Fitting a helical minibinder to a tetracycline repressor-like domain

The site posed a problem of mixed chemistry: its helices presented greasy and aromatic side chains right beside charged ones. A binder had to cover the former without burying the latter unpaired. The target was a Mycobacteriaceae protein containing a tetracycline repressor-like C-terminal domain.

Target sequence: MEGVAHRSGLTTDYLHTNWDNEQQLILDALLHYSQTIISVPDTGSLRGDLTELALSIAAYVNDPVGRRIARMTVVDTKTQAADYGTRAQFWSMRTSTIEVIFDRAAERGELRDDIQPTVVLQLLTSPLHTFALYSDRIINPRYCRTIADLVTRAIQR

The starting binder was a 76-residue design with two helices joined by a loop.

Starting sequence: MKKKKKKKLKKKLKKLDKAFAEVIMEILDANEIISALSKDDGDEKDEYWKRLKKLRKAIPKLKAERAKIKEELEKA

Modelled complex:
Amino acid sequence: MEGVAHRSGLTTDYLHTNWDNEQQLILDALLHYSQTIISVPDTGSLRGDLTELALSIAAYVNDPVGRRIARMTVVDTKTQAADYGTRAQFWSMRTSTIEVIFDRAAERGELRDDIQPTVVLQLLTSPLHTFALYSDRIINPRYCRTIADLVTRAIQR
Amino acid sequence: MKKKKKKKLKKKLKKLDKAFAEVIMEILDANEIISALSKDDGDEKDEYWKRLKKLRKAIPKLKAERAKIKEELEKA
């Protein structure tokens, strides 16, 4: 079986290259779908924008397709190195959204100094993702508003 | 604006979003199968990857049509 192990090494290198290309196709499709549900809110206030963002993410997680994507990006990557790239690009998309919200809030004088957008994004979204990991139940809008209110109070001027 | 035109556009948007969700579901199903296959199943993996490429080509078209319908709804 020495020849099989030797060939497996060469086959593994070939499969890694093809996996990167095919994972990009999957990532592109998932990102496009996510963009149909999650948009960058522009309500004119930090509180309004964070509230609408939380509601959008909850709508995404409440959707059966969105919930499956959320579970895949959190749980289903532990055995596949190429899926790290998929997870990073989903995070980048959400990071870009919160940065736009923060840029507008800063222009309006609504943000405290020394606020890190990525930490705020984690605070806003992690409770919603917990539902996707541990429950098949629907996230209700009241929960989203409570989370957005708490986050807003922590970061507003 | 006419209520009948707005209602027709909303119905078209619902159909489009359903088609989009079905394409994504097929992509996720194929990815799950590919992940369960061993490296010894290379020919079967290639068949599912060809299917994924076809499904992916549909995404930009669906997204563009969706954006056009949403633009028409805002004008109507």
């Amino acid at each position: 079986m020495e020849g099989v192990a030797h060939r497996s090494g060469l086959t593994t290198d070939y499969l890694h290259t093809n996996w990167d290309n095919e994972q990009q196709l999957i990532l592109d499709a998932l990102l496009h779908y996510s963009q149909t549900i999650i948009s960058v809110p522009d309500t004119g206030s930090l509180r309004g924008d964070l509230t609408e963002l939380a509601l959008s993410i909850a709508a995404y997680v409440n959707d059966p397709v969105g919930r499956r994507i959320a579970r895949m990006t959190v749980v289903d990557t532990k055995t596949q190195a190429a899926d790290y790239g998929t997870r990073a690009q989903f995070w980048s998309m959400r990071t870009s959204t919160i940065e736009v919200i923060f840029d507008r809030a800063a222009e309006r004088g609504e943000l405290r100094d020394d606020i890190q957008p990525t930490v705020v994004l984690q605070l806003l979204t992690s409770p919603l993702h917990t539902f996707a990991l541990y429950s098949d139940r629907i996230i209700n809008p009241r929960y989203c508003r409570t989370i957005a209110d708490l986050v807003t109070r922590a970061i507003q001027r | 604006m006419k209520k009948k035109k707005k209602k027709k556009l909303k119905k078209k948007l619902k159909k489009l979003d359903k088609a989009f969700a079905e394409v994504i579901m097929e992509i996720l199903d194929a990815n799950e199968i590919i992940s369960a296959l061993s490296k010894d199943d290379g020919d079967e993996k290639d068949e599912y990857w060809k299917r994924l490429k076809k499904l992916r080509k549909a995404i930009p078209k669906l997204k563009a049509e969706r954006a056009k319908i949403k633009e028409e709804l805002e004008k109507a």

All structures and binding effects here were predicted from modelled interfaces, not measured. Each mutant was made from the parent sequence, meaning the best binder design up to then, and compared with it.

Mutant 1. Arg56Tyr, in the binder's second helix, replaced an arginine that lay against target Leu25 and formed a salt bridge with target Asp28. My guess, from the prediction, is that it weakened binding. No reliable pose emerged, perhaps because the charge pair was lost, and the parent sequence stayed.

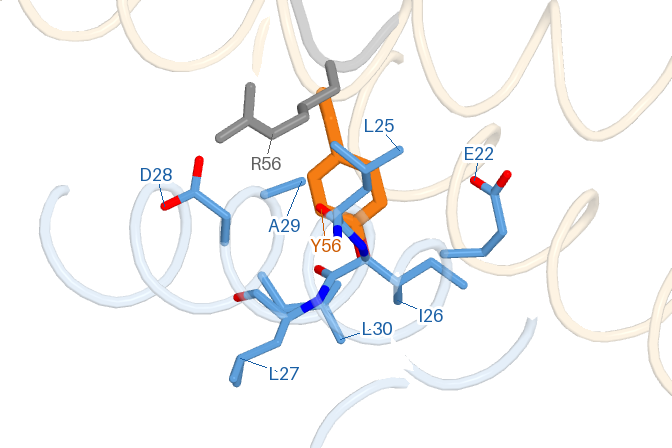
Arg56Tyr is laid onto the earlier pose near target Leu25 and Asp28, with the old side chain gray, the new one orange and target residues blue. Only one of the repeated predictions is pictured each time, with dashes for its possible hydrogen bonds; the text goes by what most predictions agree on, which may be fewer bonds.

Mutant 2. Lys45Phe, at a second-helix position that only grazed target Trp19, was combined with Arg56Tyr. The model suggested far higher affinity, and this became the parent sequence. Phe45 settled against target Leu15, Asn18 and Trp19, while Tyr56 covered target Leu25, Asp28 and Ala29 and hydrogen-bonded to that aspartate. Binder Asp17 also reached target Ile37. Since the tyrosine alone had fared worse, Phe45 made the difference, probably by anchoring this end on a hydrophobic patch.

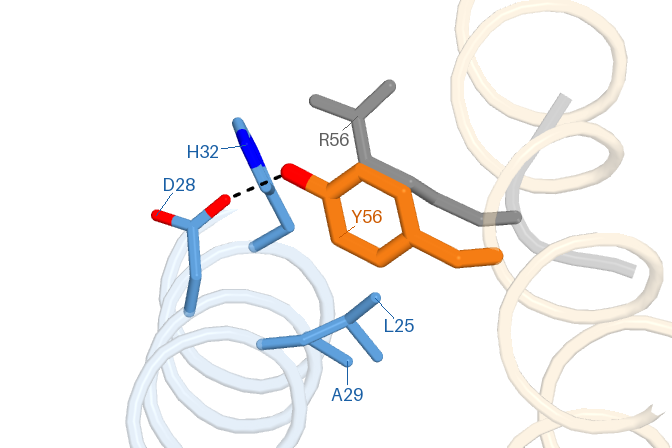
Arg56Tyr is shown with target Leu25, Asp28, Ala29 and His32.

Mutant 3. Met25Gln changed a first-helix residue that touched target Pro64, Val65 and Arg68. Modelled with the target, the variant seemed a stronger binder, and it was carried forward. Gln25 kept only Val65, so added contact was not the explanation. A polar amide may have suited this charged neighbourhood better.

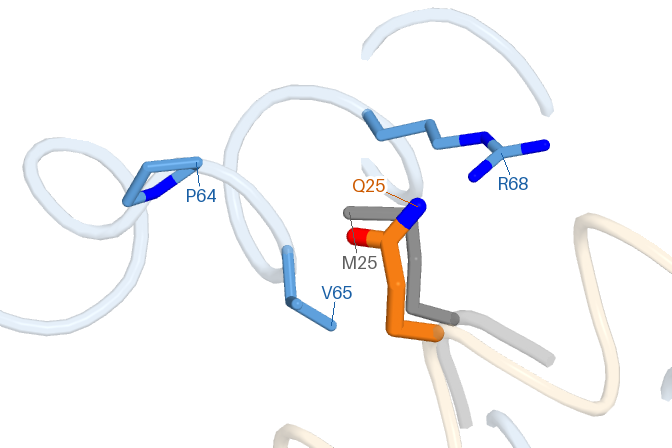
Met25Gln is shown with target Pro64, Val65 and Arg68.

Mutant 4. Tyr48Leu altered a second-helix residue with no steady hold on the target. It was predicted to bind about as well as the parent sequence, which was retained. The leucine made no lasting contact either, so the interface presumably gained and lost little.

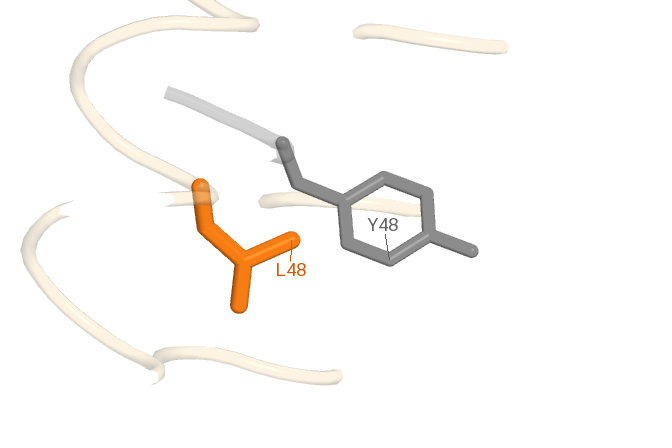
Tyr48Leu is shown with no target residue close enough to draw.

Mutant 5. Val23Thr changed a first-helix residue without target contacts, and Lys39Pro a loop residue that brushed target Leu15. My reading of the prediction is that the pair weakened binding. Pro39 met target Met1, and binder Asp46 and Trp49 gained contacts with target Tyr14 and Asn18, respectively. These gains did not explain the decline; a stiffer loop or a less stable helix might have.

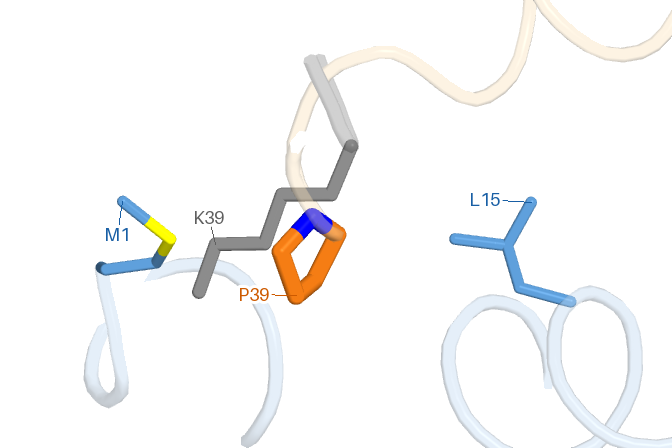
Lys39Pro is shown with target Met1 and Leu15.

Mutant 6. Ile34Leu changed a first-helix residue resting on target Trp19, and Arg66Met a second-helix residue that touched target Thr36 and hydrogen-bonded to its backbone. The model put affinity far lower than before. Leu34 lay against target Glu22 instead, Met66 touched Thr36 without the hydrogen bond, and binder Asp17 lost target Ile37. The missing bond was a plausible cause, although neither mutation was tried alone.

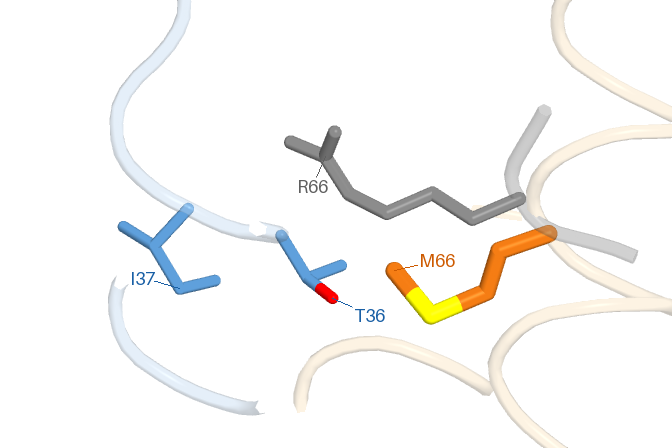
Arg66Met is shown with target Thr36 and Ile37.

Mutant 7. Lys39Trp replaced the loop lysine that skimmed target Leu15, and Asp46Met removed a second-helix hydrogen bond to target Tyr14. In the modelled complex, this seemed a much weaker binder. Trp39 reached target Leu15 and His16, and Met46 target Tyr14 and Asn18, but binder Asp17 and Gln25 lost their partners. Extra bulk at one end may have pried the first helix away farther along.

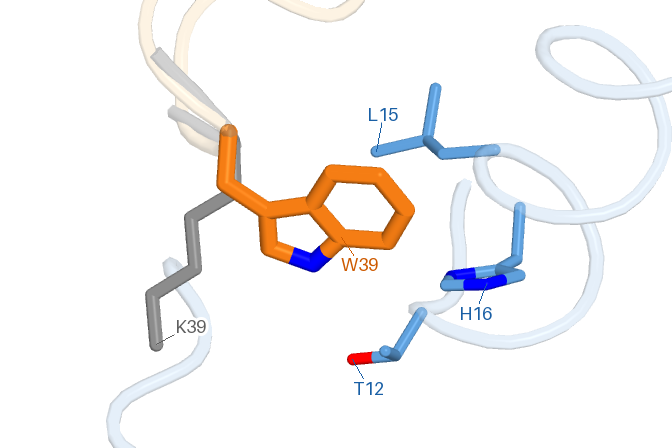
Lys39Trp is shown near target Thr12, Leu15 and His16, with the old binder laid onto the new pose.

Mutant 8. Leu28Arg replaced a first-helix leucine nestled among target Leu30, Arg68 and Met72, with a backbone hydrogen bond to Arg68. Asp46Glu lengthened the partner of target Tyr14. The variant was expected to bind far less avidly than the parent sequence, and it had no dependable pose. I suspect the positive charge, placed in a greasy pocket beside another arginine, though its effect was not isolated.

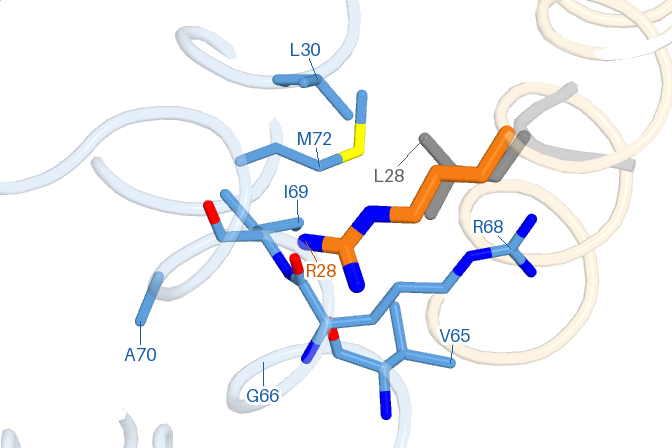
Leu28Arg is laid onto the earlier pose near target Leu30, Arg68 and Met72.

Mutant 9. Asp17Trp changed the first-helix residue touching target Ile37, and Asp46Trp the one bonded to target Tyr14. My guess, going by the model, is that they greatly weakened binding. The complex could not be placed with confidence. Either large ring might have crowded its end of the interface.

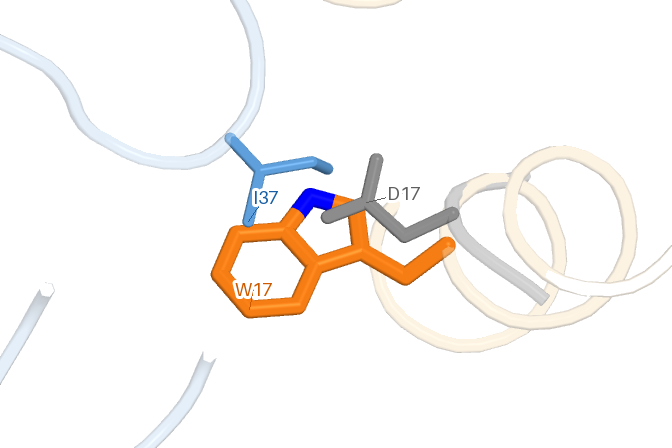
Asp17Trp is laid onto the earlier pose beside target Ile37.

Mutant 10. Ser35Lys changed a first-helix serine with no steady target partner. The model suggested that this left affinity far lower, and it offered no trustworthy pose. With no contact to lose, the cause was unclear.

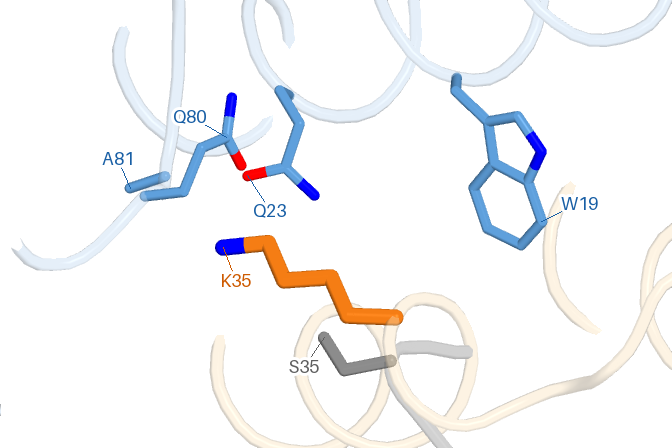
Ser35Lys is laid onto the earlier pose near target Trp19, Gln23, Gln80 and Ala81.

Mutant 11. Ile59Val shortened a second-helix side chain lying on target Ala29 and His32. The modelled variant seemed a far weaker binder. Val59 kept both neighbours, but binder Asp17 lost target Ile37. One carbon fewer may have loosened the fit, though the contacts hardly explained so large a drop.

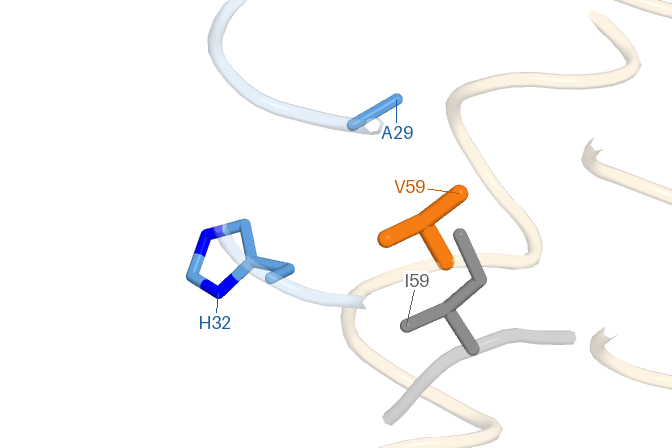
Ile59Val is shown with target Ala29 and His32.

Mutant 12. Leu52Phe enlarged a second-helix residue touching target Glu22, and Tyr56Phe removed the hydroxyl from the ring over target Leu25, Asp28 and Ala29. The variant was predicted to bind much less avidly. Both rings reached target Ile26, but the hydrogen bond to Asp28 vanished. Binder Trp49 also lost target Asn21 and Leu25, and binder Ile59 lost target His32. Crowding, the missing hydroxyl or both probably displaced the helix.

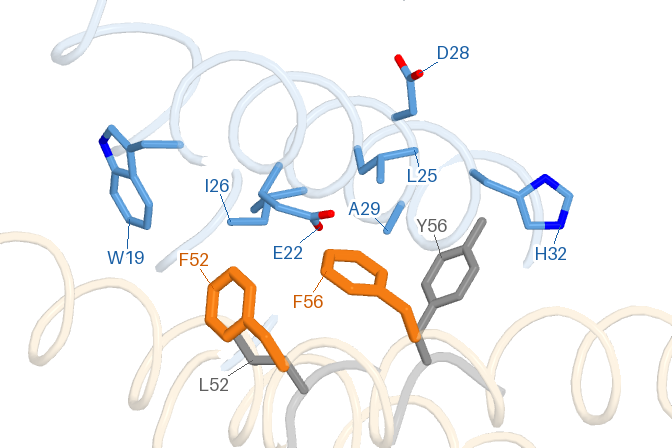
Leu52Phe and Tyr56Phe are shown with target Glu22, Leu25, Ile26, Asp28 and Ala29.

Mutant 13. Asn31Gly removed a first-helix side chain resting on target Ile26, and Asp41Glu lengthened a loop residue clear of the target. I take the prediction to mean that the pair strengthened binding, and it became the parent sequence. Gly31 scarcely reached Ile26, and Glu41 found no partner. Removing a polar amide from a greasy surface may have helped, but the credit could not be divided.

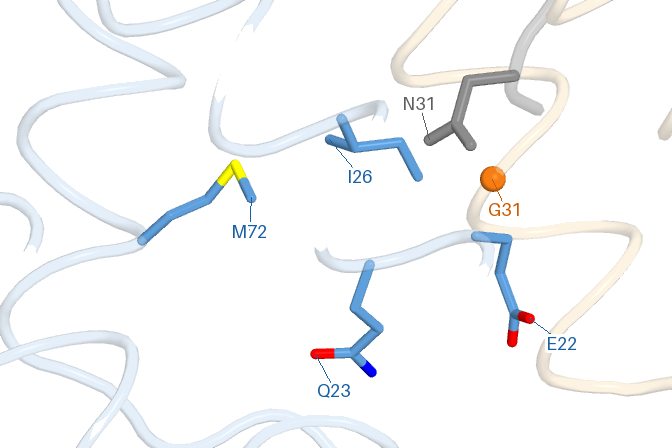
Asn31Gly is shown with target Glu22, Gln23, Ile26 and Met72.

Mutant 14. Glu32Asp shortened a first-helix acid paired with target Arg68, and Ser35Lys again replaced the unengaged serine. The model left affinity about where it was, so neither was kept. Asp32 preserved the salt bridge, suggesting that charge mattered more than length. Lys35 made no steady contact, and its earlier penalty evidently depended on context or reflected uncertainty in the modelling.

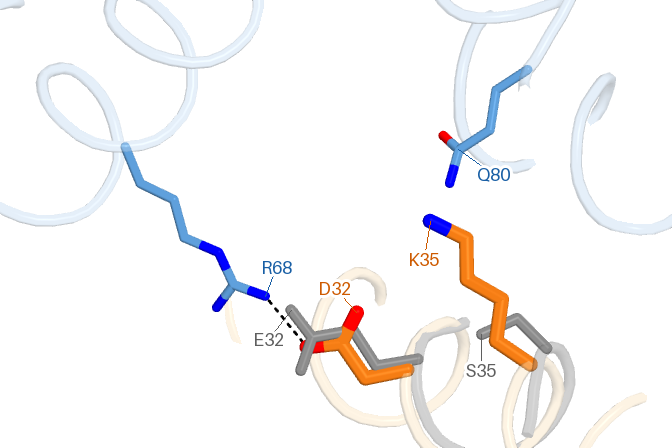
Glu32Asp and Ser35Lys are shown near target Arg68 and Gln80, with the old binder laid onto the new pose.

Mutant 15. Ile27Ser changed a first-helix residue touching target Ile26, and Trp49Tyr a second-helix residue covering target Glu22 and Leu25. When modelled, the variant seemed a much weaker binder and had no convincing pose. Both mutations reduced nonpolar surface, and either could have been responsible.

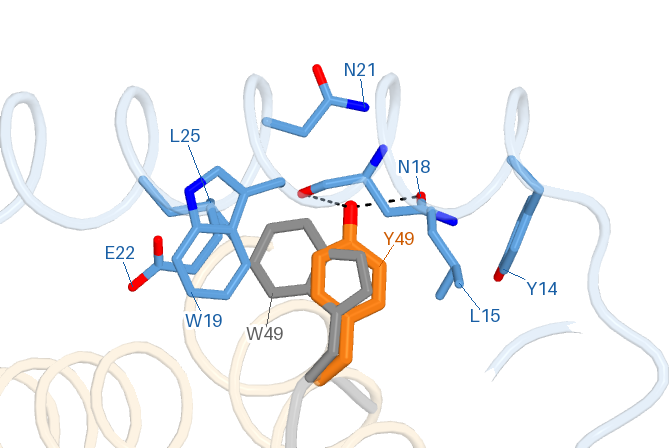
Trp49Tyr is shown with target Leu15, Trp19, Glu22 and Leu25.

Mutant 16. Leu28Lys replaced the leucine among target Leu30, Arg68 and Met72, while Lys63Glu changed a second-helix lysine that touched and hydrogen-bonded to target His32. Binding was predicted to be far less avid, and no reliable pose was found. As in mutant 8, a cation in that pocket was a likely culprit, though the charge reversal could also have contributed.

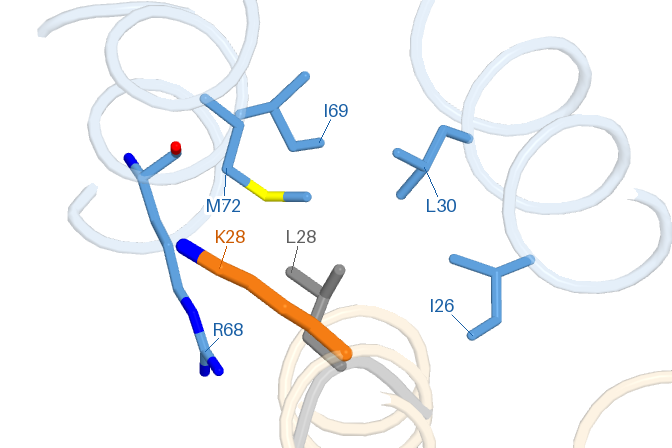
Leu28Lys is laid onto the earlier pose near target Leu30, Arg68 and Met72.

Mutant 17. Trp49Ala, on its own, removed the ring lying across target Glu22 and Leu25. My guess from the modelling is that it weakened binding greatly. The pose became uncertain, probably because a methyl group could not replace the broad indole surface.

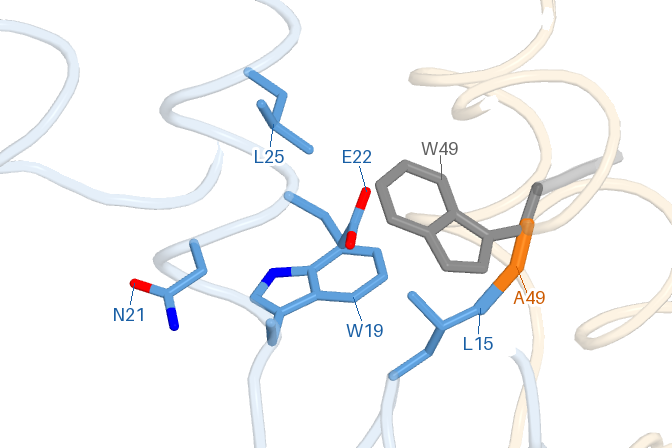
Trp49Ala is shown with target Trp19, Asn21, Glu22 and Leu25.

Mutant 18. Ala21Phe enlarged a first-helix residue tucked against target Tyr33 and Val65, and Lys39Glu reversed a loop charge that now had no steady partner. The model suggested far lower affinity and settled on no pose. The ring probably overfilled a tight space, although the loop mutation could not be excluded.

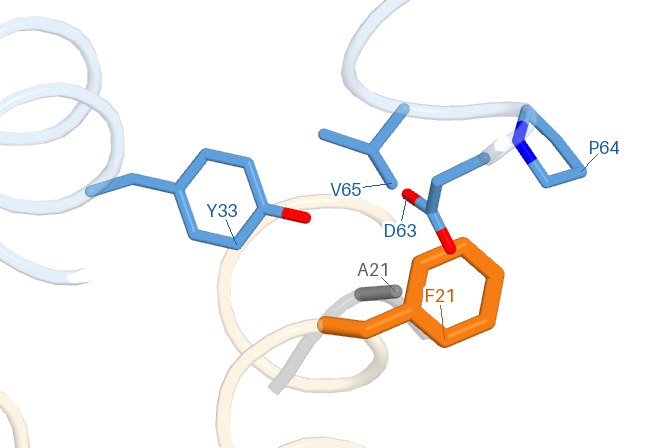
Ala21Phe is shown with target Tyr33, Asp63, Pro64 and Val65.

Mutant 19. Ser35Glu changed the contact-free serine, and Ile59Val again trimmed the residue on target Ala29 and His32. The modelled variant seemed a weaker binder. Glu35 reached target Trp19, and binder Lys39 and Lys63 gained target Leu15 and Thr36, respectively. However, Val59 kept only His32, and binder Asp17 again lost target Ile37. The new contacts apparently could not offset the smaller side chain.

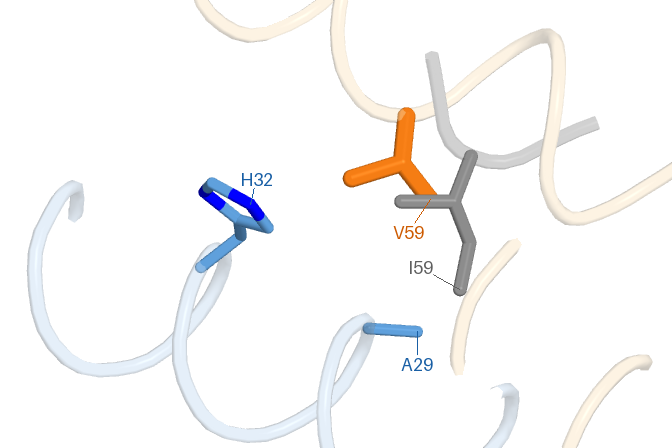
Ile59Val is shown with target Ala29 and His32.

The best design overall was mutant 13, carrying Met25Gln, Asn31Gly, Asp41Glu, Lys45Phe and Arg56Tyr. It was predicted to bind far better than the start, with a confidently modelled interface.

Final sequence: MKKKKKKKLKKKLKKLDKAFAEVIQEILDAGEIISALSKDEGDEFDEYWKRLKKLYKAIPKLKAERAKIKEELEKA

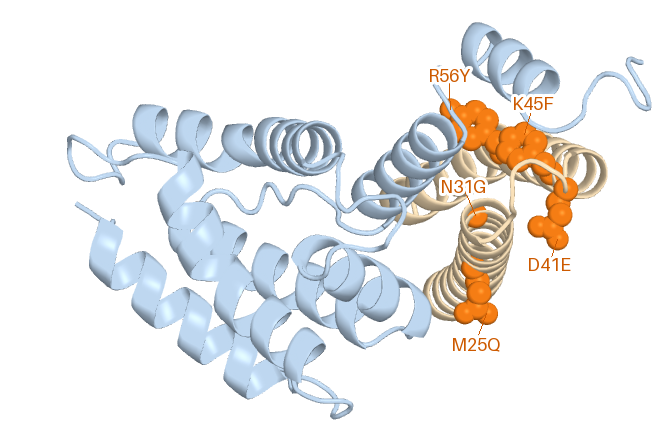
The final complex is shown with the target pale blue, the binder pale orange and the mutated side chains as orange spheres.

The predictions favored a closely fitted, largely nonpolar face. On the binder's second helix, that meant aromatic Phe45 on target Leu15, broad Trp49 on target Glu22 and Leu25, and full-sized Ile59 on target Ala29 and His32. On the first, it meant hydrophobic Phe20, Ile24 and Leu28 along target Tyr33, Val65 and Met72, with small residues at 21 and possibly 31.

They also favored polar partners around that face: Gln25 beside target Val65, acids at 29 and 32 for target Arg68, Lys63 for target His32, and Arg66 for the backbone of target Thr36. Tyr56 served target Asp28, but was favored only together with Phe45. The predictions argued against trimming Trp49 or Ile59 and, less directly, against a positive charge at binder position 28 or added bulk at 17, 21, 39 and 46.